The target was large ribosomal subunit protein uL23 from Latilactobacillus sakei subsp. sakei.

Target sequence: MEARDVILRPVVTESSMAAMDDKKYTFDVDVRANKTQVRYAIEEIFGVNVKNVNIMNVRGKLKRQGRYAGYTKKRRKAIVTLTADSKEIKIFED

Starting antibody Fv, numbered sequentially along each chain: VH: QVQLVQSGAEVKKPGASVKVSCKASGYVFTFYLINWVRQAPGQGLEWMGEIEPYDGNTYYDEKFQGRVTMTRDTSISTAYMELSRLRSDDTAVYYCARSALLRRSSFDYWGQGTTVTVSS VL: DIQMTQSPSFLSASVGDRVTITCRASQSISIYLAWYQQKPEKAPKRLIYKASKLASGVPSRFSGSGSGTEFTLTISSLQPEDFATYYCQQYLEKPKTFGQGTKLEIK

In silico complex, binder last:
Amino acid sequence: MEARDVILRPVVTESSMAAMDDKKYTFDVDVRANKTQVRYAIEEIFGVNVKNVNIMNVRGKLKRQGRYAGYTKKRRKAIVTLTADSKEIKIFED
Amino acid sequence: QVQLVQSGAEVKKPGASVKVSCKASGYVFTFYLINWVRQAPGQGLEWMGEIEPYDGNTYYDEKFQGRVTMTRDTSISTAYMELSRLRSDDTAVYYCARSALLRRSSFDYWGQGTTVTVSS
Amino acid sequence: DIQMTQSPSFLSASVGDRVTITCRASQSISIYLAWYQQKPEKAPKRLIYKASKLASGVPSRFSGSGSGTEFTLTISSLQPEDFATYYCQQYLEKPKTFGQGTKLEIK
Repeated sequence: MEARDVILRPVVTESSMAAMDDKKYTFDVDVRANKTQVRYAIEEIFGVNVKNVNIMNVRGKLKRQGRYAGYTKKRRKAIVTLTADSKEIKIFED
Repeated sequence: QVQLVQSGAEVKKPGASVKVSCKASGYVFTFYLINWVRQAPGQGLEWMGEIEPYDGNTYYDEKFQGRVTMTRDTSISTAYMELSRLRSDDTAVYYCARSALLRRSSFDYWGQGTTVTVSS
Repeated sequence: DIQMTQSPSFLSASVGDRVTITCRASQSISIYLAWYQQKPEKAPKRLIYKASKLASGVPSRFSGSGSGTEFTLTISSLQPEDFATYYCQQYLEKPKTFGQGTKLEIK
């Protein structure tokens, strides 16, 4: 699985943006991705040094369409913490 | 090097449709938004809408709702803007522009523009 | 929708002059304002974002200021390559509206 197939997109919320002060960056990742795959993918894509990866499985969102309700696809998120001497990931800046 | 390369100039008759392409290179296409902006001859810039390439979600300016469709093909890092039921006042240069995947971001890189002329 | 109004619409100036262009928003946009430069038959180029931050590769003679509803772009010493049309844009909320432009001409 190639790096861009592992790392799907950046997650941009108030909490994820606040975590960047601590060199923590949040991404949506492939539902099959493990910590090792995420670490290698982030290092390959951004040329950074990863300290650790925390994985979370996120339940799908409730969505209504007419008289029916259903859940969107579940997602996997990764919080990637960089080493102190690593350069920043800049895709989260204007 | 980040680059957005657009398709060539188009001449259309009123009532036709036009589809402009914008090919991205030098960055991960699904990590940024693509915006579409037009500029009529001698006029200012007019924002048309945006697309999030990862999931294809769009937001259109109300002025174009019902006539504009923004799509993308992530396999070739290309965004598209289609404008239907063309009128003479749709004559303009059409630009694609990249912005960060943020609620509030400006446009850091622009395509070269595609001239669309609508005349009878 | 947030309206953006630039003044002046036209400005005639000489090389070396200090030039100021004003942009007014119809409601507060905090600091979410960008400035773009556009030369004839070229795409716009971003100069300033977040009201006052200089974009990469832009000469330091360009500066921006303001917050809320009033914003300025300043060119401290006008160069020949600065004759262009300048646009402000708010990006606090969609639609991300532009000012009508200020054409800066050689005197």

All structures and effects on binding were computed rather than measured, and may be mistaken.

The first variant combined heavy p.Ser105Asn with light p.Tyr49His, and its predicted effect was negative. Light Tyr49 had rested against target Asp94, which histidine only grazed, while heavy Asn105 made little contact. Heavy Ser106 and light Tyr91 also lost their hydrogen bonds to that aspartate, a plausible source of the penalty. The starting design remained the baseline.

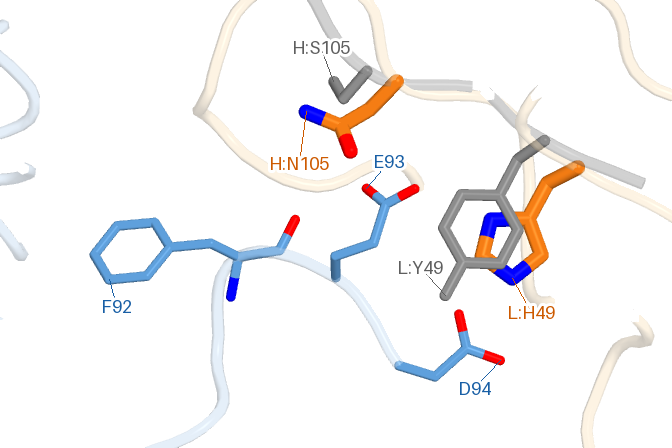
Light p.Tyr49His and heavy p.Ser105Asn near target Phe92, Glu93 and Asp94, with old side chains gray, new ones orange and target residues blue. The close-ups each come from a single predicted structure, whose polar contacts are dashed; a bond that most other predictions lack is treated as absent in the text.

Heavy p.Glu52Trp with heavy p.Ala100Trp had a strongly negative predicted effect. The first swap removed a salt bridge to target Arg9, and the second put a bulky ring where alanine had skimmed target Ile91, Glu93 and Asp94. The complex could not be modelled reliably, so lost charge pairing and crowding were only possible explanations.

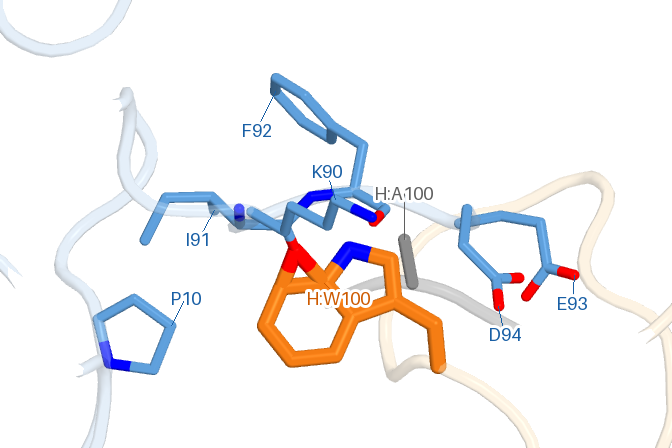
Heavy p.Ala100Trp beside target Pro10 and Lys90 to Asp94.

For heavy p.Leu101Tyr with heavy p.Ser106Glu, the prediction was strongly negative, with no dependable binding geometry. The leucine had lain against target Pro10, and the serine had hydrogen-bonded to target Asp94. Replacing a small hydroxyl donor with a carboxylate may have repelled that acidic residue.

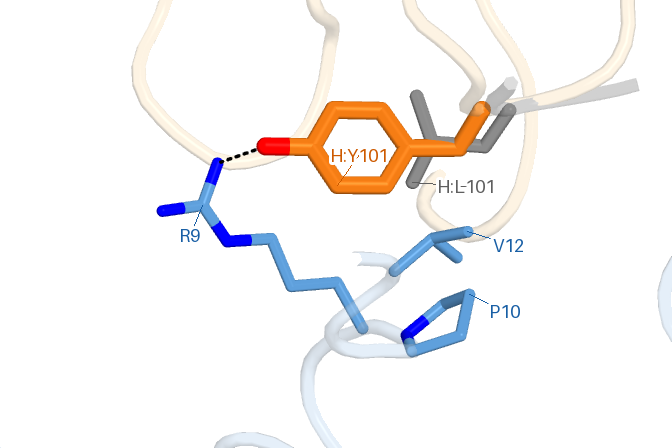
Heavy p.Leu101Tyr beside target Arg9, Pro10 and Val12.

Pairing heavy p.Asp55Tyr with heavy p.Leu102Ile gave a positive predicted effect. Heavy Tyr55 traded a salt bridge for packing against target Arg9, whose flat guanidinium group suits an aromatic neighbour. Heavy Ile102 still met target Val12, Met17 and Phe92 but touched Asp94 instead of Glu93, and heavy Ser105 gained a hydrogen bond to target Asp94. Both swaps entered the baseline, their contributions unresolved.

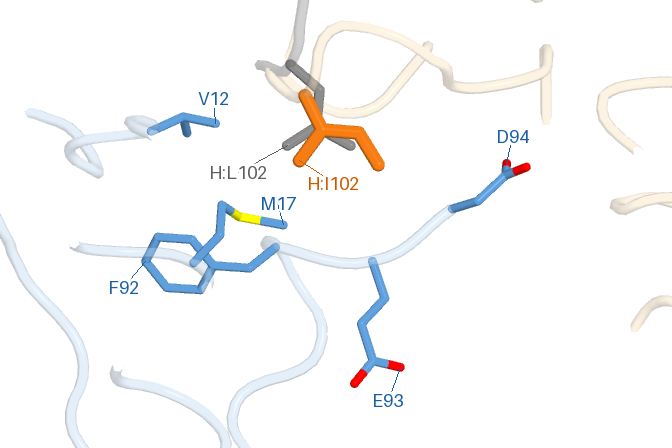
Heavy p.Leu102Ile among target Val12, Met17 and Phe92 to Asp94.

The predicted effect of light p.Tyr49Glu with light p.Tyr91Trp was strongly negative, and no reliable pose emerged. Both tyrosines had contacted target Asp94. Glutamate presumably brought a like charge near it, while tryptophan lacked the hydroxyl available to light Tyr91 for hydrogen bonding.

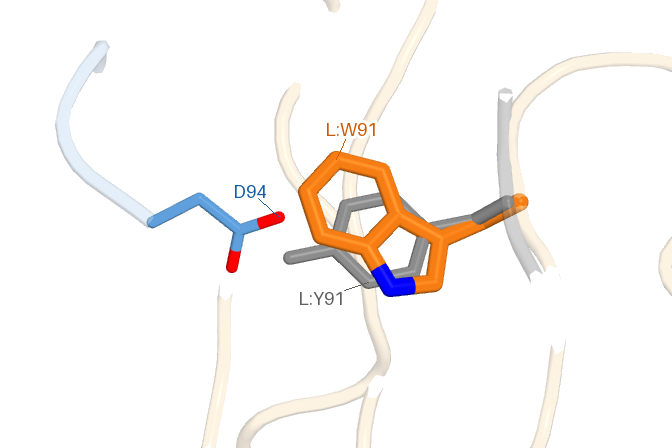
Light p.Tyr91Trp beside target Asp94.

Heavy p.Ser105Ile with light p.Tyr49Leu was negative in the prediction. Both new side chains lay against target Asp94, but the serine's hydrogen bond disappeared, as did packing on that aspartate by heavy Ile102 and light Tyr91. The branched isoleucine may have displaced its neighbours.

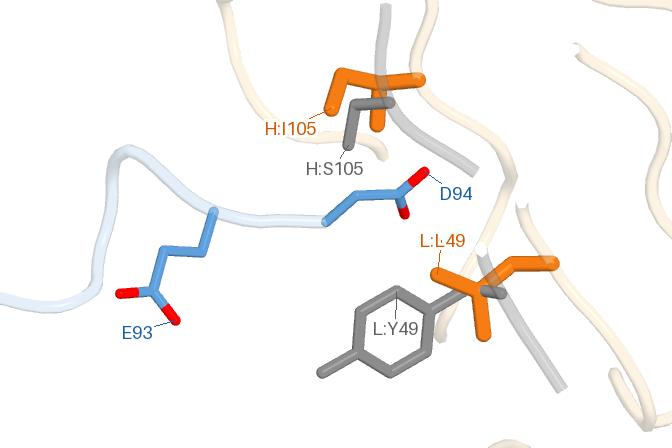
Heavy p.Ser105Ile and light p.Tyr49Leu near target Glu93 and Asp94.

Combining heavy p.Phe31Ala with heavy p.Ile102Leu produced a strongly negative predicted effect and no trustworthy complex. The phenylalanine had contacted target Ile7, Arg9, Pro10, Phe46 and Ile91, a largely hydrophobic patch that a methyl group could hardly cover. Because the starting design had accommodated heavy Leu102, losing the ring was the likelier cause.

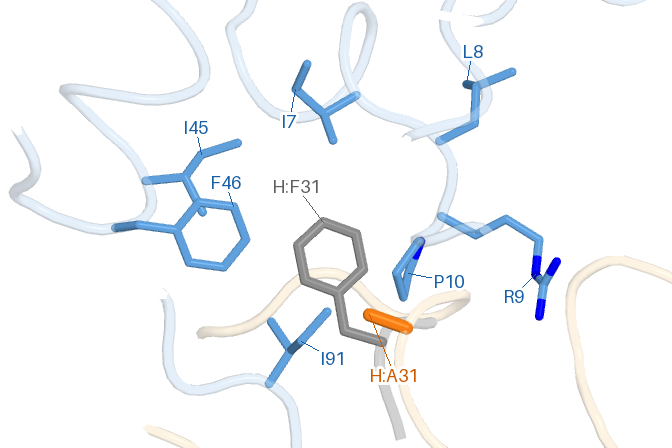
Heavy p.Phe31Ala among target Ile7 to Pro10, Ile45, Phe46 and Ile91.

With heavy p.Leu101Ala and light p.Tyr49Leu, the predicted effect was positive. Alanine only brushed target Pro10, where leucine had packed, and light Leu49 preserved contact with target Asp94. Heavy Tyr55 gained a hydrogen bond to target Asp28, while heavy Ser105 went from hydrogen bonding to packing against target Asp94. The smaller side chain may have let the heavy loops settle differently. Both swaps were carried forward.

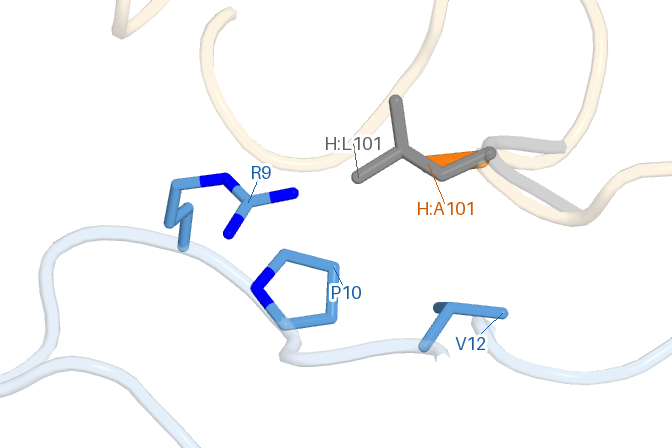
Heavy p.Leu101Ala beside target Arg9, Pro10 and Val12.

A variant carrying heavy p.Tyr32Phe and heavy p.Ser105Val had a negative predicted effect. These positions kept their respective contacts with target Ile91 and Asp94, but heavy Ile102 and light Tyr91 stopped packing against the aspartate. The same losses had accompanied heavy Ile105, suggesting that branched hydrophobic residues fitted poorly there.

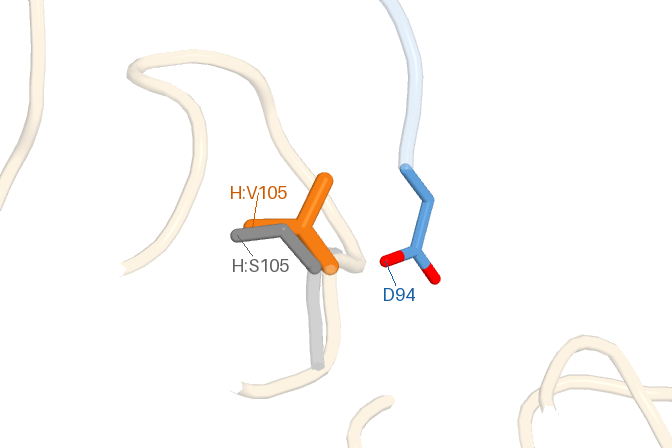
Heavy p.Ser105Val beside target Asp94.

The heavy swaps p.Glu52Arg, p.Tyr54Trp and p.Tyr55His gave a strongly negative prediction. Heavy Trp54 still covered target Leu8 and Arg9, but heavy Arg52 lost the salt bridge and found no stable partner. Heavy His55 retained target Arg9 while losing Arg75 and the hydrogen bond to Asp28. Charge reversal and the shorter ring probably both contributed.

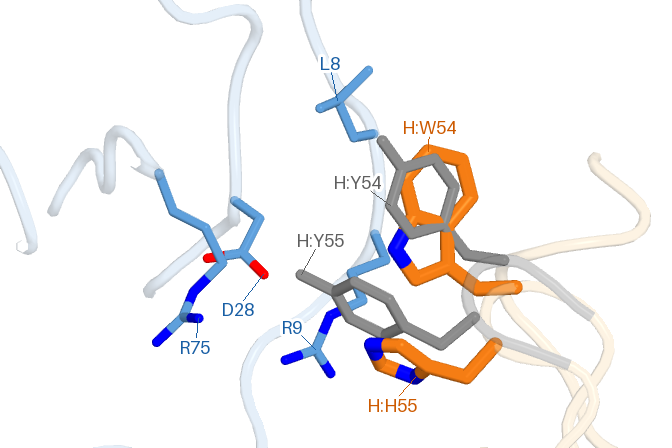
Heavy p.Tyr54Trp and p.Tyr55His near target Leu8, Arg9, Asp28 and Arg75.

For heavy p.Tyr55Thr with heavy p.Ser106Pro, the predicted effect was strongly negative, leaving the pose uncertain. Threonine was probably too short to span target Arg9, Asp28 and Arg75 as tyrosine had. Proline, lacking both a hydroxyl and a backbone amide hydrogen, was ill suited to replace the serine's bonds to target Asp94.

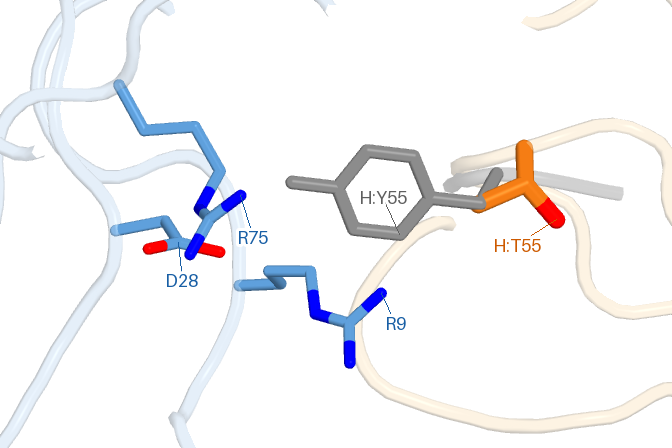
Heavy p.Tyr55Thr beside target Arg9, Asp28 and Arg75.

Heavy p.Thr30Met, p.Phe31Leu and p.Ser106His together had a strongly negative predicted effect. They replaced a hydrogen-bond partner of the target Leu8 backbone, the ring covering the hydrophobic patch, and the serine bonded to target Asp94. Without a credible model of the complex, the possible losses could not be separated.

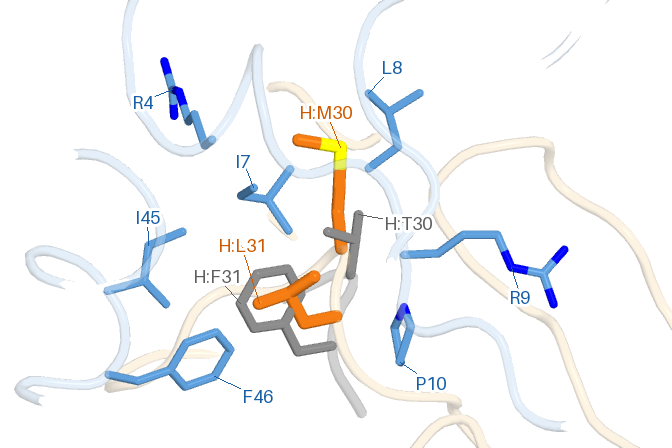
Heavy p.Phe31Leu and p.Thr30Met near target Arg4, Ile7 to Pro10, Ile45 and Phe46.

Heavy p.Asn57Asp, p.Ile102Gly and p.Phe107Met yielded a positive predicted effect. Glycine gave up the isoleucine's packing against target Val12, Met17, Phe92 and Asp94. However, heavy Ala100 now packed against target Phe92 and Glu93, and heavy Ser106 transferred its hydrogen bonds from target Asp94 to Glu93. Removing bulk may have let the target's terminal segment reposition. Heavy positions 57 and 107 made no lasting target contact before or after, so contacts did not explain their roles. All three swaps joined the baseline.

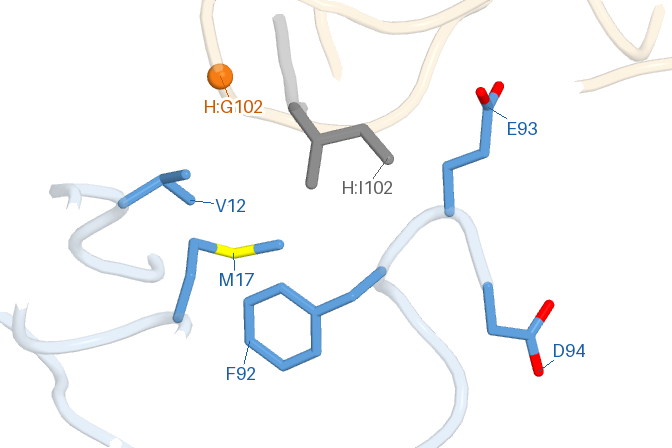
Heavy p.Ile102Gly among target Val12, Met17 and Phe92 to Asp94.

The prediction for heavy p.Tyr55Gln, p.Ala100Asn and p.Ser105Asn was negative. The asparagines bonded to the backbone of target Glu93 and Asp94, but glutamine lost the tyrosine's contacts with target Asp28 and Arg75. Target Glu93 also lost its hydrogen bonds to heavy Ser106 and its salt bridge to light Arg46. The new bonds apparently did not compensate.

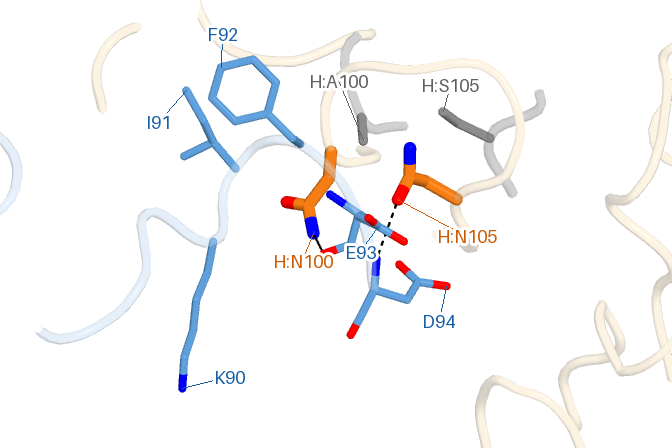
Heavy p.Ala100Asn and p.Ser105Asn beside target Lys90 to Asp94.

Introducing heavy p.Tyr55Asp, p.Ala100Phe and p.Ala101Leu had a negative predicted effect. Heavy Phe100 and Leu101 added packing against target Ile91 and Pro10, respectively. Heavy Asp55, however, scarcely reached target Arg9 and lost Asp28 and Arg75, while light Lys50 stopped packing against target Glu93. Those losses seemingly outweighed the added hydrophobic contact.

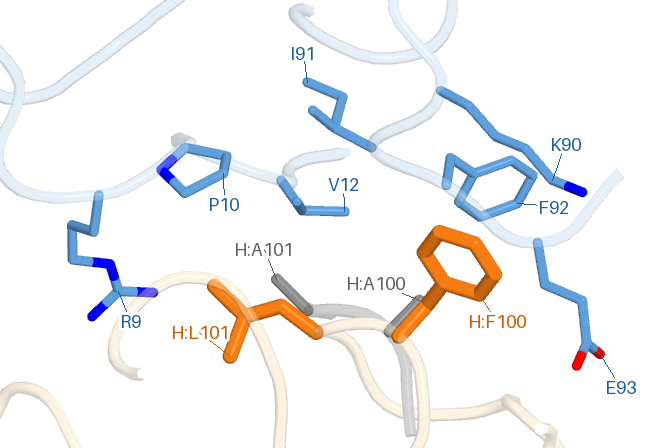
Heavy p.Ala100Phe and p.Ala101Leu near target Arg9, Pro10, Val12 and Lys90 to Glu93.

When heavy p.Phe31Tyr accompanied heavy p.Tyr54Met, the predicted effect was negative. Heavy Tyr31 bonded to the target Ile7 backbone but lost target Ile45, and methionine kept contact with target Leu8 and Arg9. Elsewhere, heavy Ala100 lost target Phe92, and heavy Ser106 returned from target Glu93 to Asp94. This rearrangement, or the cost of burying a hydroxyl, may have been responsible.

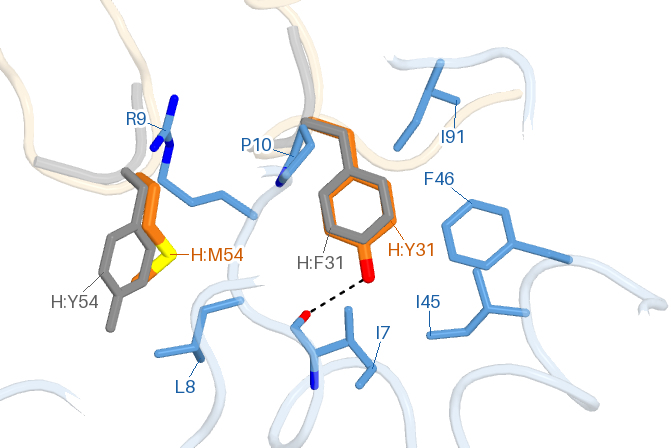
Heavy p.Phe31Tyr and p.Tyr54Met among target Ile7 to Pro10, Ile45, Phe46 and Ile91.

Heavy p.Tyr54Phe, p.Gly102Ser and p.Ser106Phe drew a strongly negative prediction. Heavy Phe54 preserved the tyrosine's packing and heavy Ser102 met target Val12, but heavy Phe106 lost both hydrogen bonds to target Glu93, perhaps the main cost. Heavy Thr30, Phe31 and Ala100 also lost interactions with target Leu8, Ile91 and Glu93, respectively.

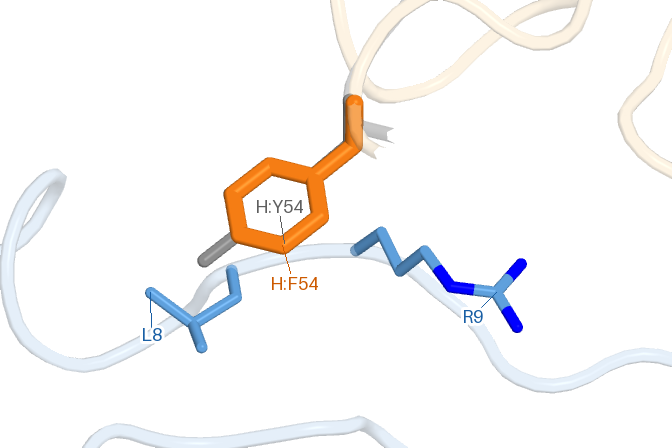
Heavy p.Tyr54Phe beside target Leu8 and Arg9.

The predicted effect of heavy p.Gly102Glu, heavy p.Arg104Tyr and light p.Tyr91Phe was strongly negative. Heavy Glu102 packed against target Phe92 and bonded to the Glu93 backbone, but brought like charges together. Heavy Tyr104 remained peripheral while removing a positive charge, and light Phe91 could not hydrogen-bond to target Glu93. Light Lys53 also lost its salt bridge to target Asp94, consistent with a poorer match to the acidic terminus.

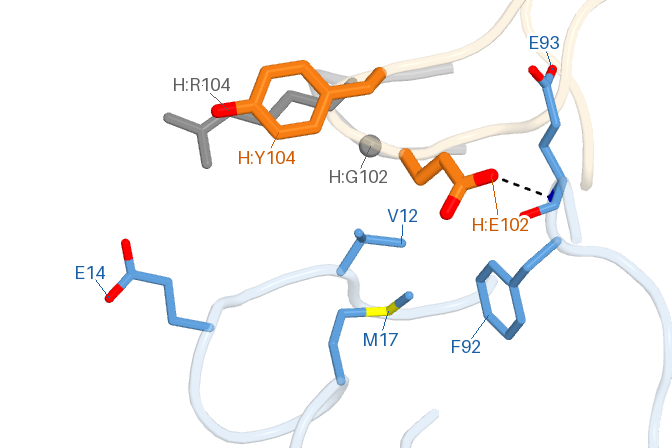
Heavy p.Gly102Glu and p.Arg104Tyr near target Val12, Glu14, Met17, Phe92 and Glu93.

The best design was the thirteenth variant, whose predicted effect relative to the start was strongly positive and whose interface was modelled with confidence. It carried heavy p.Asp55Tyr, p.Asn57Asp, p.Leu101Ala, p.Leu102Gly and p.Phe107Met, together with light p.Tyr49Leu.

Final sequence: VH: QVQLVQSGAEVKKPGASVKVSCKASGYVFTFYLINWVRQAPGQGLEWMGEIEPYYGDTYYDEKFQGRVTMTRDTSISTAYMELSRLRSDDTAVYYCARSAAGRRSSMDYWGQGTTVTVSS VL: DIQMTQSPSFLSASVGDRVTITCRASQSISIYLAWYQQKPEKAPKRLILKASKLASGVPSRFSGSGSGTEFTLTISSLQPEDFATYYCQQYLEKPKTFGQGTKLEIK

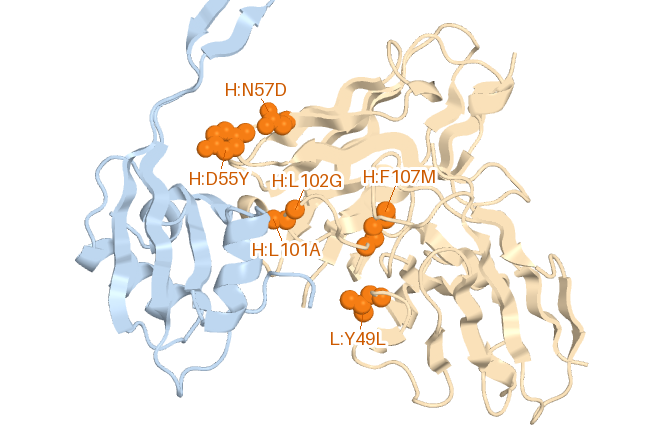
The final complex, with the target pale blue, the binder pale orange and side chains differing from the start as orange spheres.

Although no swap was tested alone, the predictions favored phenylalanine at heavy position 31 against the target's hydrophobic patch, with heavy Thr30 bonded to the target Leu8 backbone. Around target Arg9, they favored an acid at heavy 52 and tyrosines at heavy 54 and 55, the latter also reaching target Asp28 and Arg75. Small residues at heavy 100 to 102 appeared to leave room for the target's terminus. There, target Glu93 met hydroxyl donors at heavy Ser106 and light Tyr91 and packing from light Leu49, while light Arg46, Lys50 and Lys53 supplied positive charge around target Glu93 and Asp94. The predictions disfavored variants that shrank heavy Phe31, replaced heavy Glu52, Tyr55 or Ser106, put branched hydrophobic residues at heavy 105, or added negative charge beside the acidic terminus.